# Side-chain replacements in a minibinder against an MBL fold metallo-hydrolase

The surface that this binder covers on its target, an MBL fold metallo-hydrolase, is built largely from loops. Tryptophans offer broad faces for packing, while the acidic residues and arginines around them offer salt bridges and hydrogen bonds.

Target sequence: MKITYIHHSAFLVELKTVALLFDYTEGTLPKINDKMPLLVFASHRHGDHFSEKIFGLMKEHEKTRYILSDDISKGRLPAELSSEAVFMKPGEKTGFCIFKEGLSGPVSGDKKGEVKIFTLRSTDEGVAFLVKAEERVIYHGGDLNNWRWEGEPDDWNDRMAQQYSVEVDKLDGMDIDAAFLPLDPRQEKAFCLGFDEFMRKTRVNHVFPMHFWGDFSVIGRLKDLEISAPYRERIVNIREDGECFEIGQEINSYGK

Starting binder, 63 residues: MDVYEITAEFARKKFKGEVSKKALREATKQLLKENPKPVNMLERSGRHLLKYILKKEGYEFID

Backbone model:
Amino acid sequence: MKITYIHHSAFLVELKTVALLFDYTEGTLPKINDKMPLLVFASHRHGDHFSEKIFGLMKEHEKTRYILSDDISKGRLPAELSSEAVFMKPGEKTGFCIFKEGLSGPVSGDKKGEVKIFTLRSTDEGVAFLVKAEERVIYHGGDLNNWRWEGEPDDWNDRMAQQYSVEVDKLDGMDIDAAFLPLDPRQEKAFCLGFDEFMRKTRVNHVFPMHFWGDFSVIGRLKDLEISAPYRERIVNIREDGECFEIGQEINSYGK
Amino acid sequence: MDVYEITAEFARKKFKGEVSKKALREATKQLLKENPKPVNMLERSGRHLLKYILKKEGYEFID
Repeated sequence: MKITYIHHSAFLVELKTVALLFDYTEGTLPKINDKMPLLVFASHRHGDHFSEKIFGLMKEHEKTRYILSDDISKGRLPAELSSEAVFMKPGEKTGFCIFKEGLSGPVSGDKKGEVKIFTLRSTDEGVAFLVKAEERVIYHGGDLNNWRWEGEPDDWNDRMAQQYSVEVDKLDGMDIDAAFLPLDPRQEKAFCLGFDEFMRKTRVNHVFPMHFWGDFSVIGRLKDLEISAPYRERIVNIREDGECFEIGQEINSYGK
Repeated sequence: MDVYEITAEFARKKFKGEVSKKALREATKQLLKENPKPVNMLERSGRHLLKYILKKEGYEFID
């Protein structure tokens, strides 16, 4: 599969039969094969994860469907696209069947969908996405993270950590081919807590840091910490917006 | 009530010295992009975004 880091928390995942676009707001979108269906995800309503510009993508790529967190107001969706969007609450699942003319769905039942989509409750707003397609597991955390902040009340920070742990425990021991996780330098000394817990509870083959405000140096800072030793070789070193990675036996990166 | 005035008051209370008008305008622009509801500017996420932006510009935060 091919993975492109677009900007901030936006990624494009190109599988053999379907493309997944997460949290696109700005940045250059790679050209997507016109024969491939496109699923466009938005994890929550904040401007760093959702832009109404995504609704223009269907004009350029007719085989598009939208998977939106239910915290996004339905009034933001153009009326002509009402049949092309699914709003998901936390803890829900849906699926799609893939065929040459596009996607069929949503469908219910585990065995009927070729693309299965599950949501977890974010600790901020909205959802995290777990997508199963082509025998691969793709996770996009949105803002699901351990948002510990220095100077905030201890009971608030402890409750945040507890809520995060409850959600991540639902994925305990799961094999994940690619995960997109917050690694936010605003958290200062606590920047890695959510990331570290997720990596210790799951089996992620390739983890892509996100939500770092253009500070790519945060990735190296985590790799330099002793706590990352069990998983640091699985952390993808993203160097710039638009960087593309080929996931196979070894990670290949081509810039631009 | 104006987002710039909210940003300027935060900087006046939480940072040493005077934060330039240019830095306040850029911080305000970033805050509005991330949180279009200015009444929520004092929420944790918005405060920590302002703290991060101004510290990166070289201003000293008052603990």

All the complexes described here are models, and the binding outcomes are predicted from them rather than measured.

The starting binder makes most of its contacts through helix 3. Its Arg44, Arg47 and His48 gather around target Glu152, while its Leu49 and Tyr52 rest against target Arg186 and Trp213. Each step makes one replacement in the parent, the best-ranked binder up to that point.

Step 1. Changing phenylalanine 61 to leucine is predicted to be neutral. Neither side chain makes a lasting contact with the target from this loop near the binder's C terminus, so the aromatic ring appears to add little to the interface. The parent keeps Phe61.

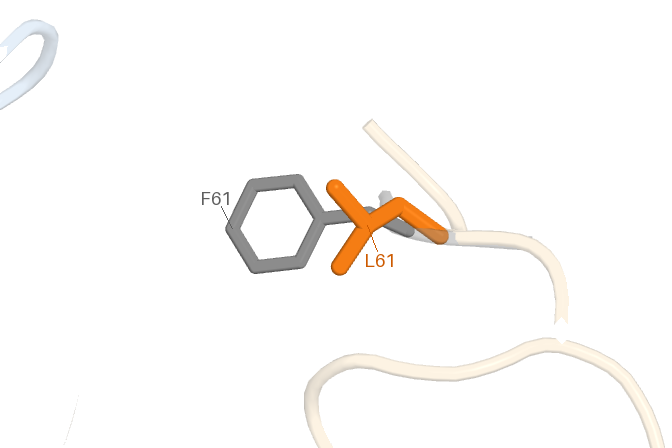
Phenylalanine 61 to leucine, with the old side chain in gray and the new in orange; target residues, blue when drawn, are out of range here. In every panel, a dashed line is a polar contact in that particular model; only those that persist from model to model count as bonds in the text.

Step 2. With leucine 49 to valine, computed binding goes down. Leu49 lies in helix 3 against target Arg186 and Trp213, whereas the valine variant cannot be placed reliably on the target. Valine is shorter and branches at its beta carbon, so it may both fall short of these partners and suit the helix less well. Leu49 stays.

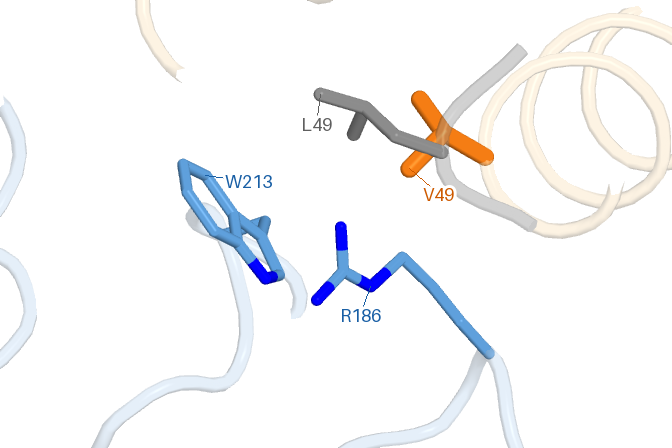
Leucine 49 to valine, beside target Arg186 and Trp213.

Step 3. The replacement of histidine 48 to phenylalanine ranks worse. His48, also in helix 3, leans on target Trp149 and forms a hydrogen bond with target Glu152. The variant's binding geometry is uncertain, but phenylalanine offers a ring without hydrogen-bonding nitrogens, which suggests that a ring alone is insufficient. His48 is retained.

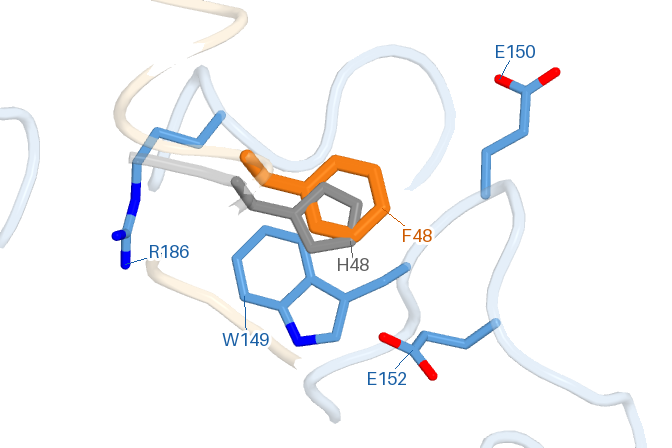
Histidine 48 to phenylalanine, with target Trp149, Glu150, Glu152 and Arg186.

Step 4. Shortening the binder's glutamate 26 to aspartate leaves computed binding about the same. This helix 2 position keeps its negative charge, and neither residue engages the target consistently. The parent is unchanged.

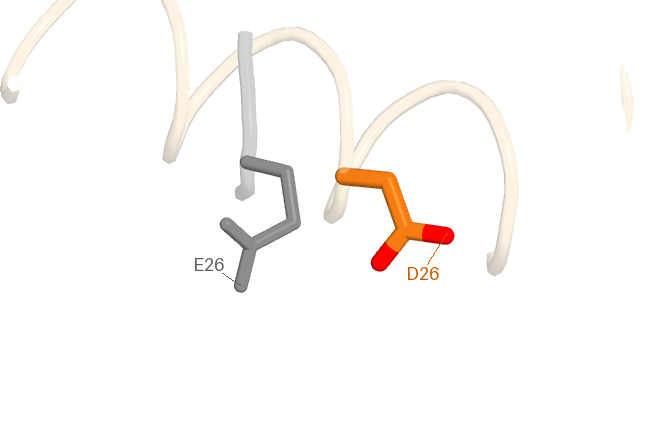
Binder glutamate 26 to aspartate, with no target residue near enough to draw.

Step 5. Changing glutamine 30 to glutamate is predicted to be helpful. Gln30, in helix 2, only grazes target Trp213, and Glu30 has no regular partner on the target. The replacement adds a negative charge with little change in size, but the contacts do not explain the gain. Glu30 is carried forward in the new parent.

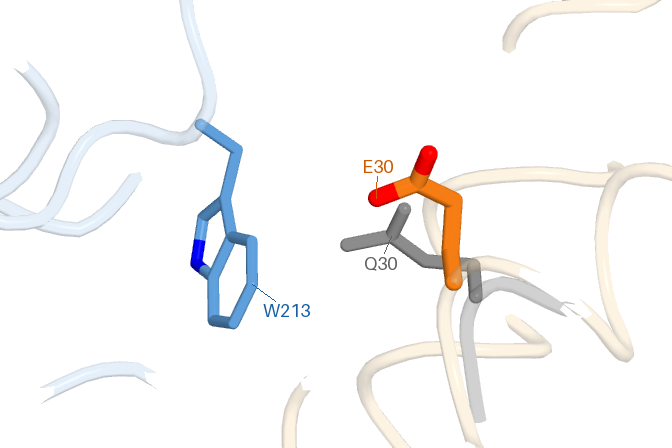
Glutamine 30 to glutamate, near target Trp213.

Step 6. Isoleucine 62 to threonine is predicted to be harmless. A smaller, more polar side chain takes the place of a hydrophobic one in the C-terminal loop, where neither holds a contact with the target. The replacement is not adopted.

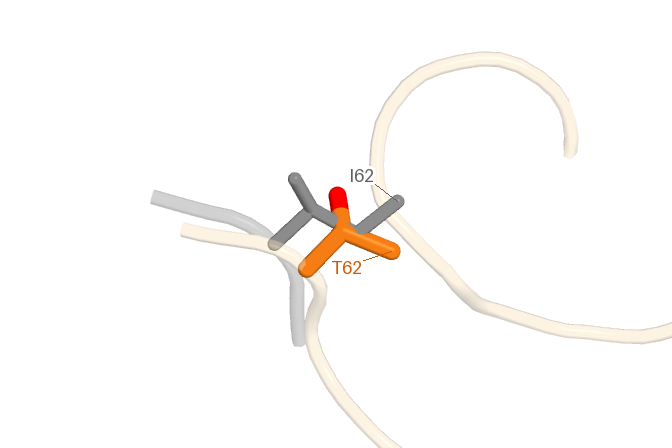
Isoleucine 62 to threonine, with no target residue within drawing distance.

Step 7. With arginine 44 to lysine, the design ranks about level with the parent. From helix 3, Arg44 lies against target Trp149, Glu152 and Trp156 and forms a salt bridge with that glutamate. Lysine touches the same residues without the bridge. A long, positively charged side chain therefore seems sufficient in this parent, which nonetheless keeps Arg44.

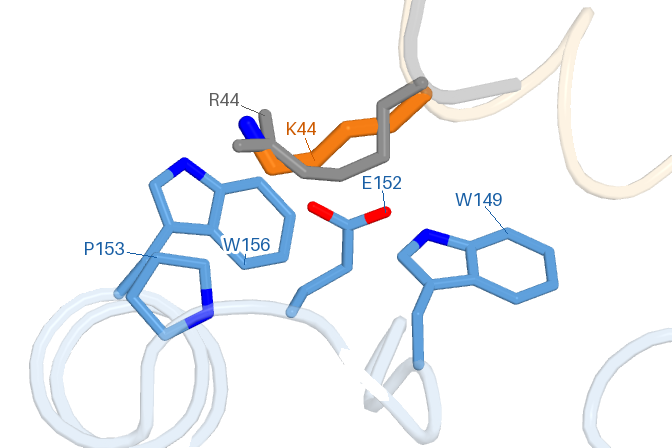
Arginine 44 to lysine, among target Trp149, Glu152, Pro153 and Trp156.

Step 8. Histidine 48 to valine is predicted to be strongly deleterious. No dependable bound arrangement emerges for the variant. Valine has neither the ring that His48 sets against target Trp149 nor a polar group for target Glu152. Together with step 3, this suggests that both features of histidine matter, and the parent retains it.

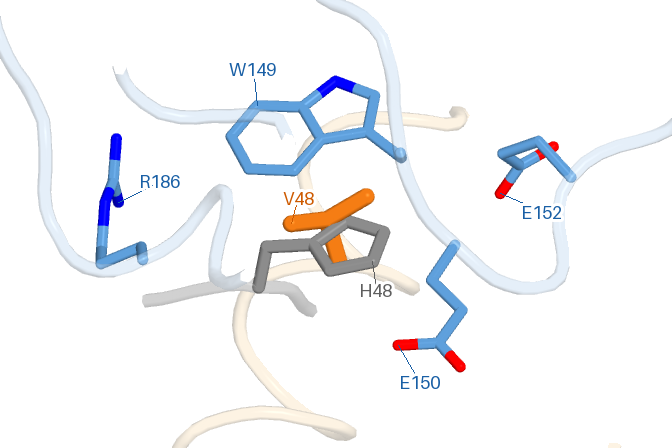
Histidine 48 to valine, with target Trp149, Glu150, Glu152 and Arg186.

Step 9. On changing glycine 46 to alanine, computed binding goes up sharply. Neither residue makes a persistent target contact from this helix 3 position, yet the binder shifts on the surface. Near its N terminus, Asp2 now hydrogen-bonds to target His7 and touches target Glu26, and Val3 meets target Gly47. In exchange, binder Ser45 loses a hydrogen bond to target Arg186, binder Tyr52 loses one to target Asp215, and binder Lys51 gives up its salt bridge with target Glu188. Alanine favors a helix much more than glycine does, so the methyl group may act indirectly, by steadying helix 3 or adjusting its packing within the binder. The design with Glu30 and Ala46 becomes the parent.

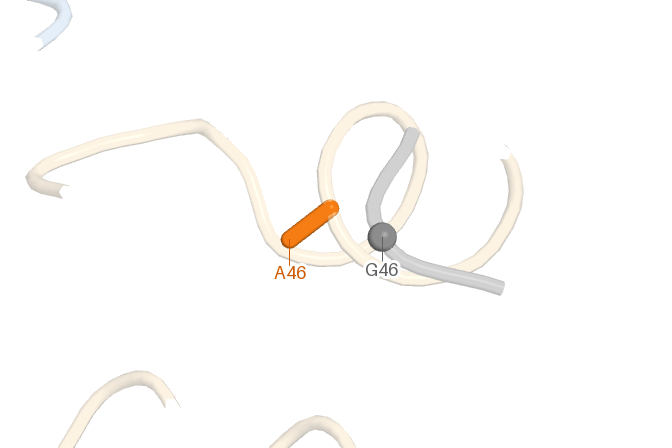
Glycine 46 to alanine, with no target residue close enough to appear.

Step 10. Methionine 41 to lysine makes the modelled interaction much weaker. Met41, in the loop before helix 3, rests on target His46, and lysine fails to hold that contact. The binder moves, losing the contacts of Asp2 and Val3. Its Lys51 bridges to target Glu188 again, and its Glu34 meets target Trp213 but also approaches the like charge of target Asp48. A charged tip probably substitutes poorly for methionine's nonpolar packing. Met41 stays.

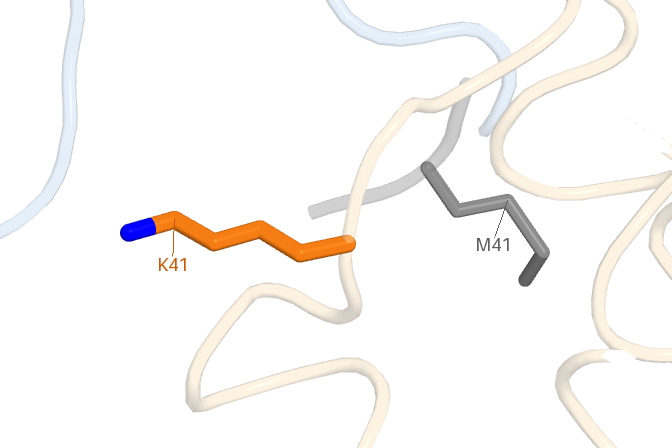
Methionine 41 to lysine, with the old binder laid onto the new pose and no target residue in range.

Step 11. Proline 38 to serine ranks far worse. Pro38, in the same loop, only brushes target Gly47, and serine has no stable partner. The binder shifts and loses its Asp2 and Val3 contacts. Its Ser45 regains a hydrogen bond to target Arg186, while its Glu34 settles near target Asp48 and Trp213. Because proline restricts the backbone, its value may lie in shaping the loop. The parent keeps Pro38.

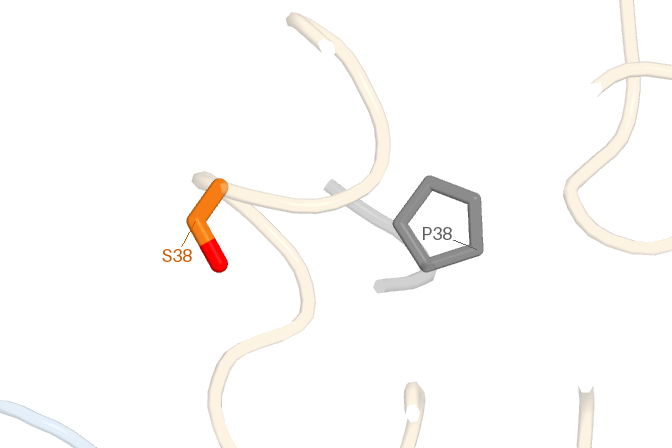
Proline 38 to serine, with the old binder superimposed on the new pose and no target residue near enough to draw.

Step 12. With arginine 44 to isoleucine, computed binding goes down steeply. Isoleucine still touches target Trp149, Glu152 and Trp156, but it cannot form a salt bridge. The binder repositions, recovering the Lys51 bridge to target Glu188 while its Asp2 and Val3 contacts disappear. Nonpolar packing alone seems inadequate beside the target's glutamate, and Arg44 remains.

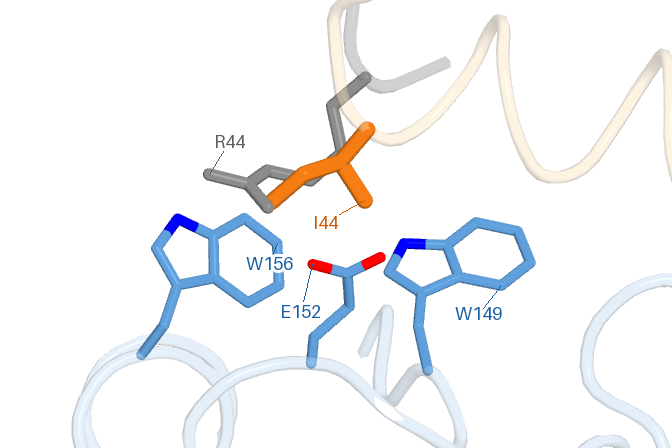
Arginine 44 to isoleucine, against target Trp149, Glu152 and Trp156.

Step 13. Arginine 44 to phenylalanine is predicted to be very harmful. The ring keeps arginine's packing partners and adds target Pro153, but the salt bridge is gone. As the binder shifts, its Glu34 makes a backbone hydrogen bond with target Gly47 and nears the like-charged Asp48, its Lys51 pairs with target Glu188, and its Asp2 and Val3 contacts are lost. Since lysine is tolerated without the bridge, positive charge or a long, flexible shape may be what counts, although lysine was tested in an earlier parent. Arg44 is kept.

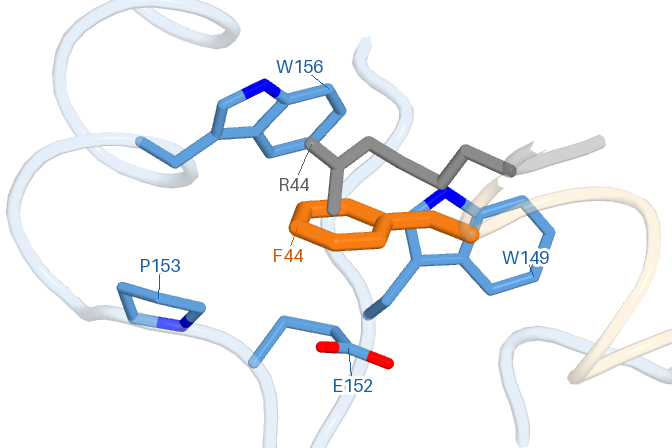
Arginine 44 to phenylalanine, among target Trp149, Glu152, Pro153 and Trp156.

Step 14. The modelled interaction gets far weaker on changing tyrosine 52 to aspartate. In the parent, this helix 3 tyrosine lies against target Pro185 and Arg186, whereas the variant has no well-defined position on the target. Aspartate is probably too small to cover that patch, and nearby target Asp215 may repel it. Tyr52 stays.

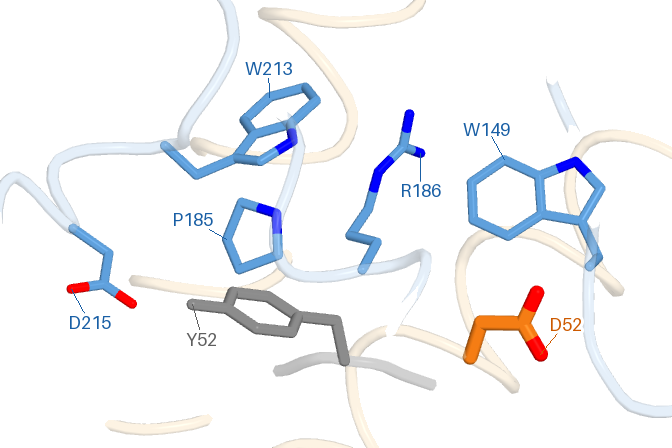
Tyrosine 52 to aspartate, with the variant laid onto the parent's pose beside target Trp149, Pro185, Arg186, Trp213 and Asp215.

Step 15. Methionine 41 to leucine ranks much worse. Although hydrophobic, leucine does not maintain the contact with target His46. The binder moves and forfeits its Asp2 and Val3 contacts, while its Glu34, Ser45 and Lys51 pick up interactions with target Trp213, Arg186 and Glu188, respectively. Read alongside step 10, this suggests that the site needs methionine's unbranched reach as well as its nonpolar character. The parent retains Met41.

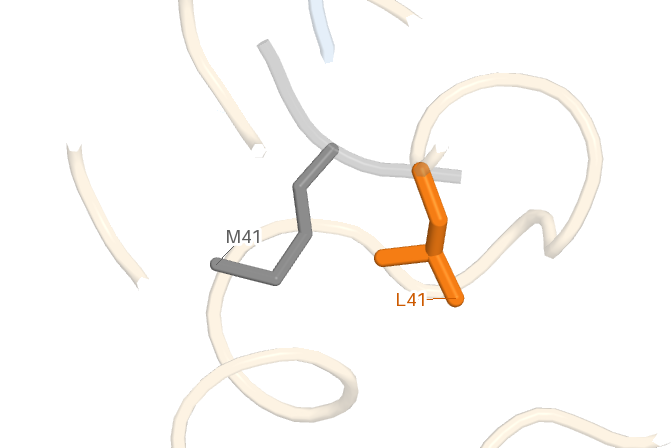
Methionine 41 to leucine, with the old binder overlaid on the new pose and no target residue in range.

Step 16. Tyrosine 52 to methionine is predicted to be highly deleterious. The variant cannot be positioned with confidence, so its contacts are unknown. Since a flexible hydrophobic chain fares badly, as does a small acid, the surface at target Pro185 and Arg186 probably prefers tyrosine's broad, flat ring. Tyr52 is retained.

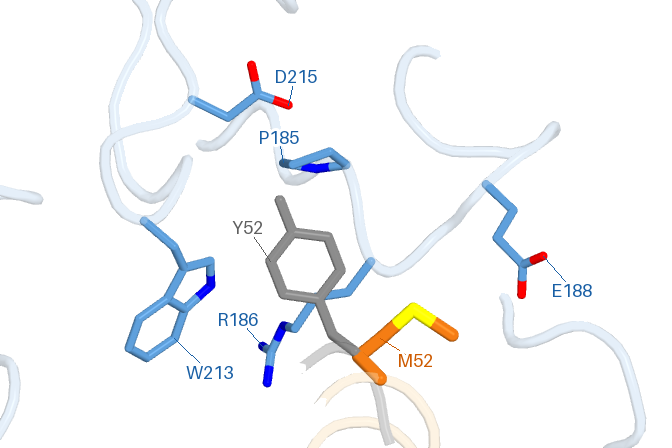
Tyrosine 52 to methionine, with target Pro185, Arg186, Glu188, Trp213 and Asp215.

The best design overall is the parent formed in step 9, which carries glutamine 30 to glutamate and glycine 46 to alanine. It ranks far better than the starting binder, and its interface is predicted with confidence.

Final sequence: MDVYEITAEFARKKFKGEVSKKALREATKELLKENPKPVNMLERSARHLLKYILKKEGYEFID

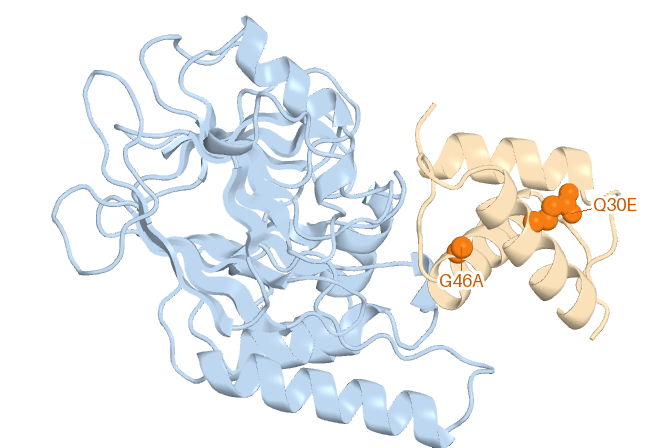
The final complex, with the target in pale blue, the binder in pale orange and the changed side chains, Glu30 and Ala46, as orange spheres.

The predictions favor a binder whose helix 3 spans two patches of the target. Against target Trp149, Glu152 and Trp156, they favor a long, positive side chain at binder position 44, together with a histidine at 48 that can both pack and hydrogen-bond. Against target Pro185, Arg186 and Trp213, they favor leucine's reach at 49 and tyrosine's ring at 52. Binder Arg47 and Lys55 add salt bridges to target Glu152 and Glu188, though neither position is tested here.

Beyond that helix, the favored arrangement lays binder loop residues 39 to 42 along target Arg45, His46 and Gly47, and brings binder Asp2, Val3 and Tyr4 onto the surface. It is best served by methionine at 41, proline at 38 and alanine at 46, the last two apparently acting through the binder's own shape. Glutamate at 30 is also favored, for no reason evident in the contacts, while the replacements tried at 26, 61 and 62 make little difference. To preserve predicted binding, avoid hydrophobic substitutes at 44 and 48, a shorter branched residue at 49, loss of the ring at 52, serine at 38, and lysine or even leucine at 41.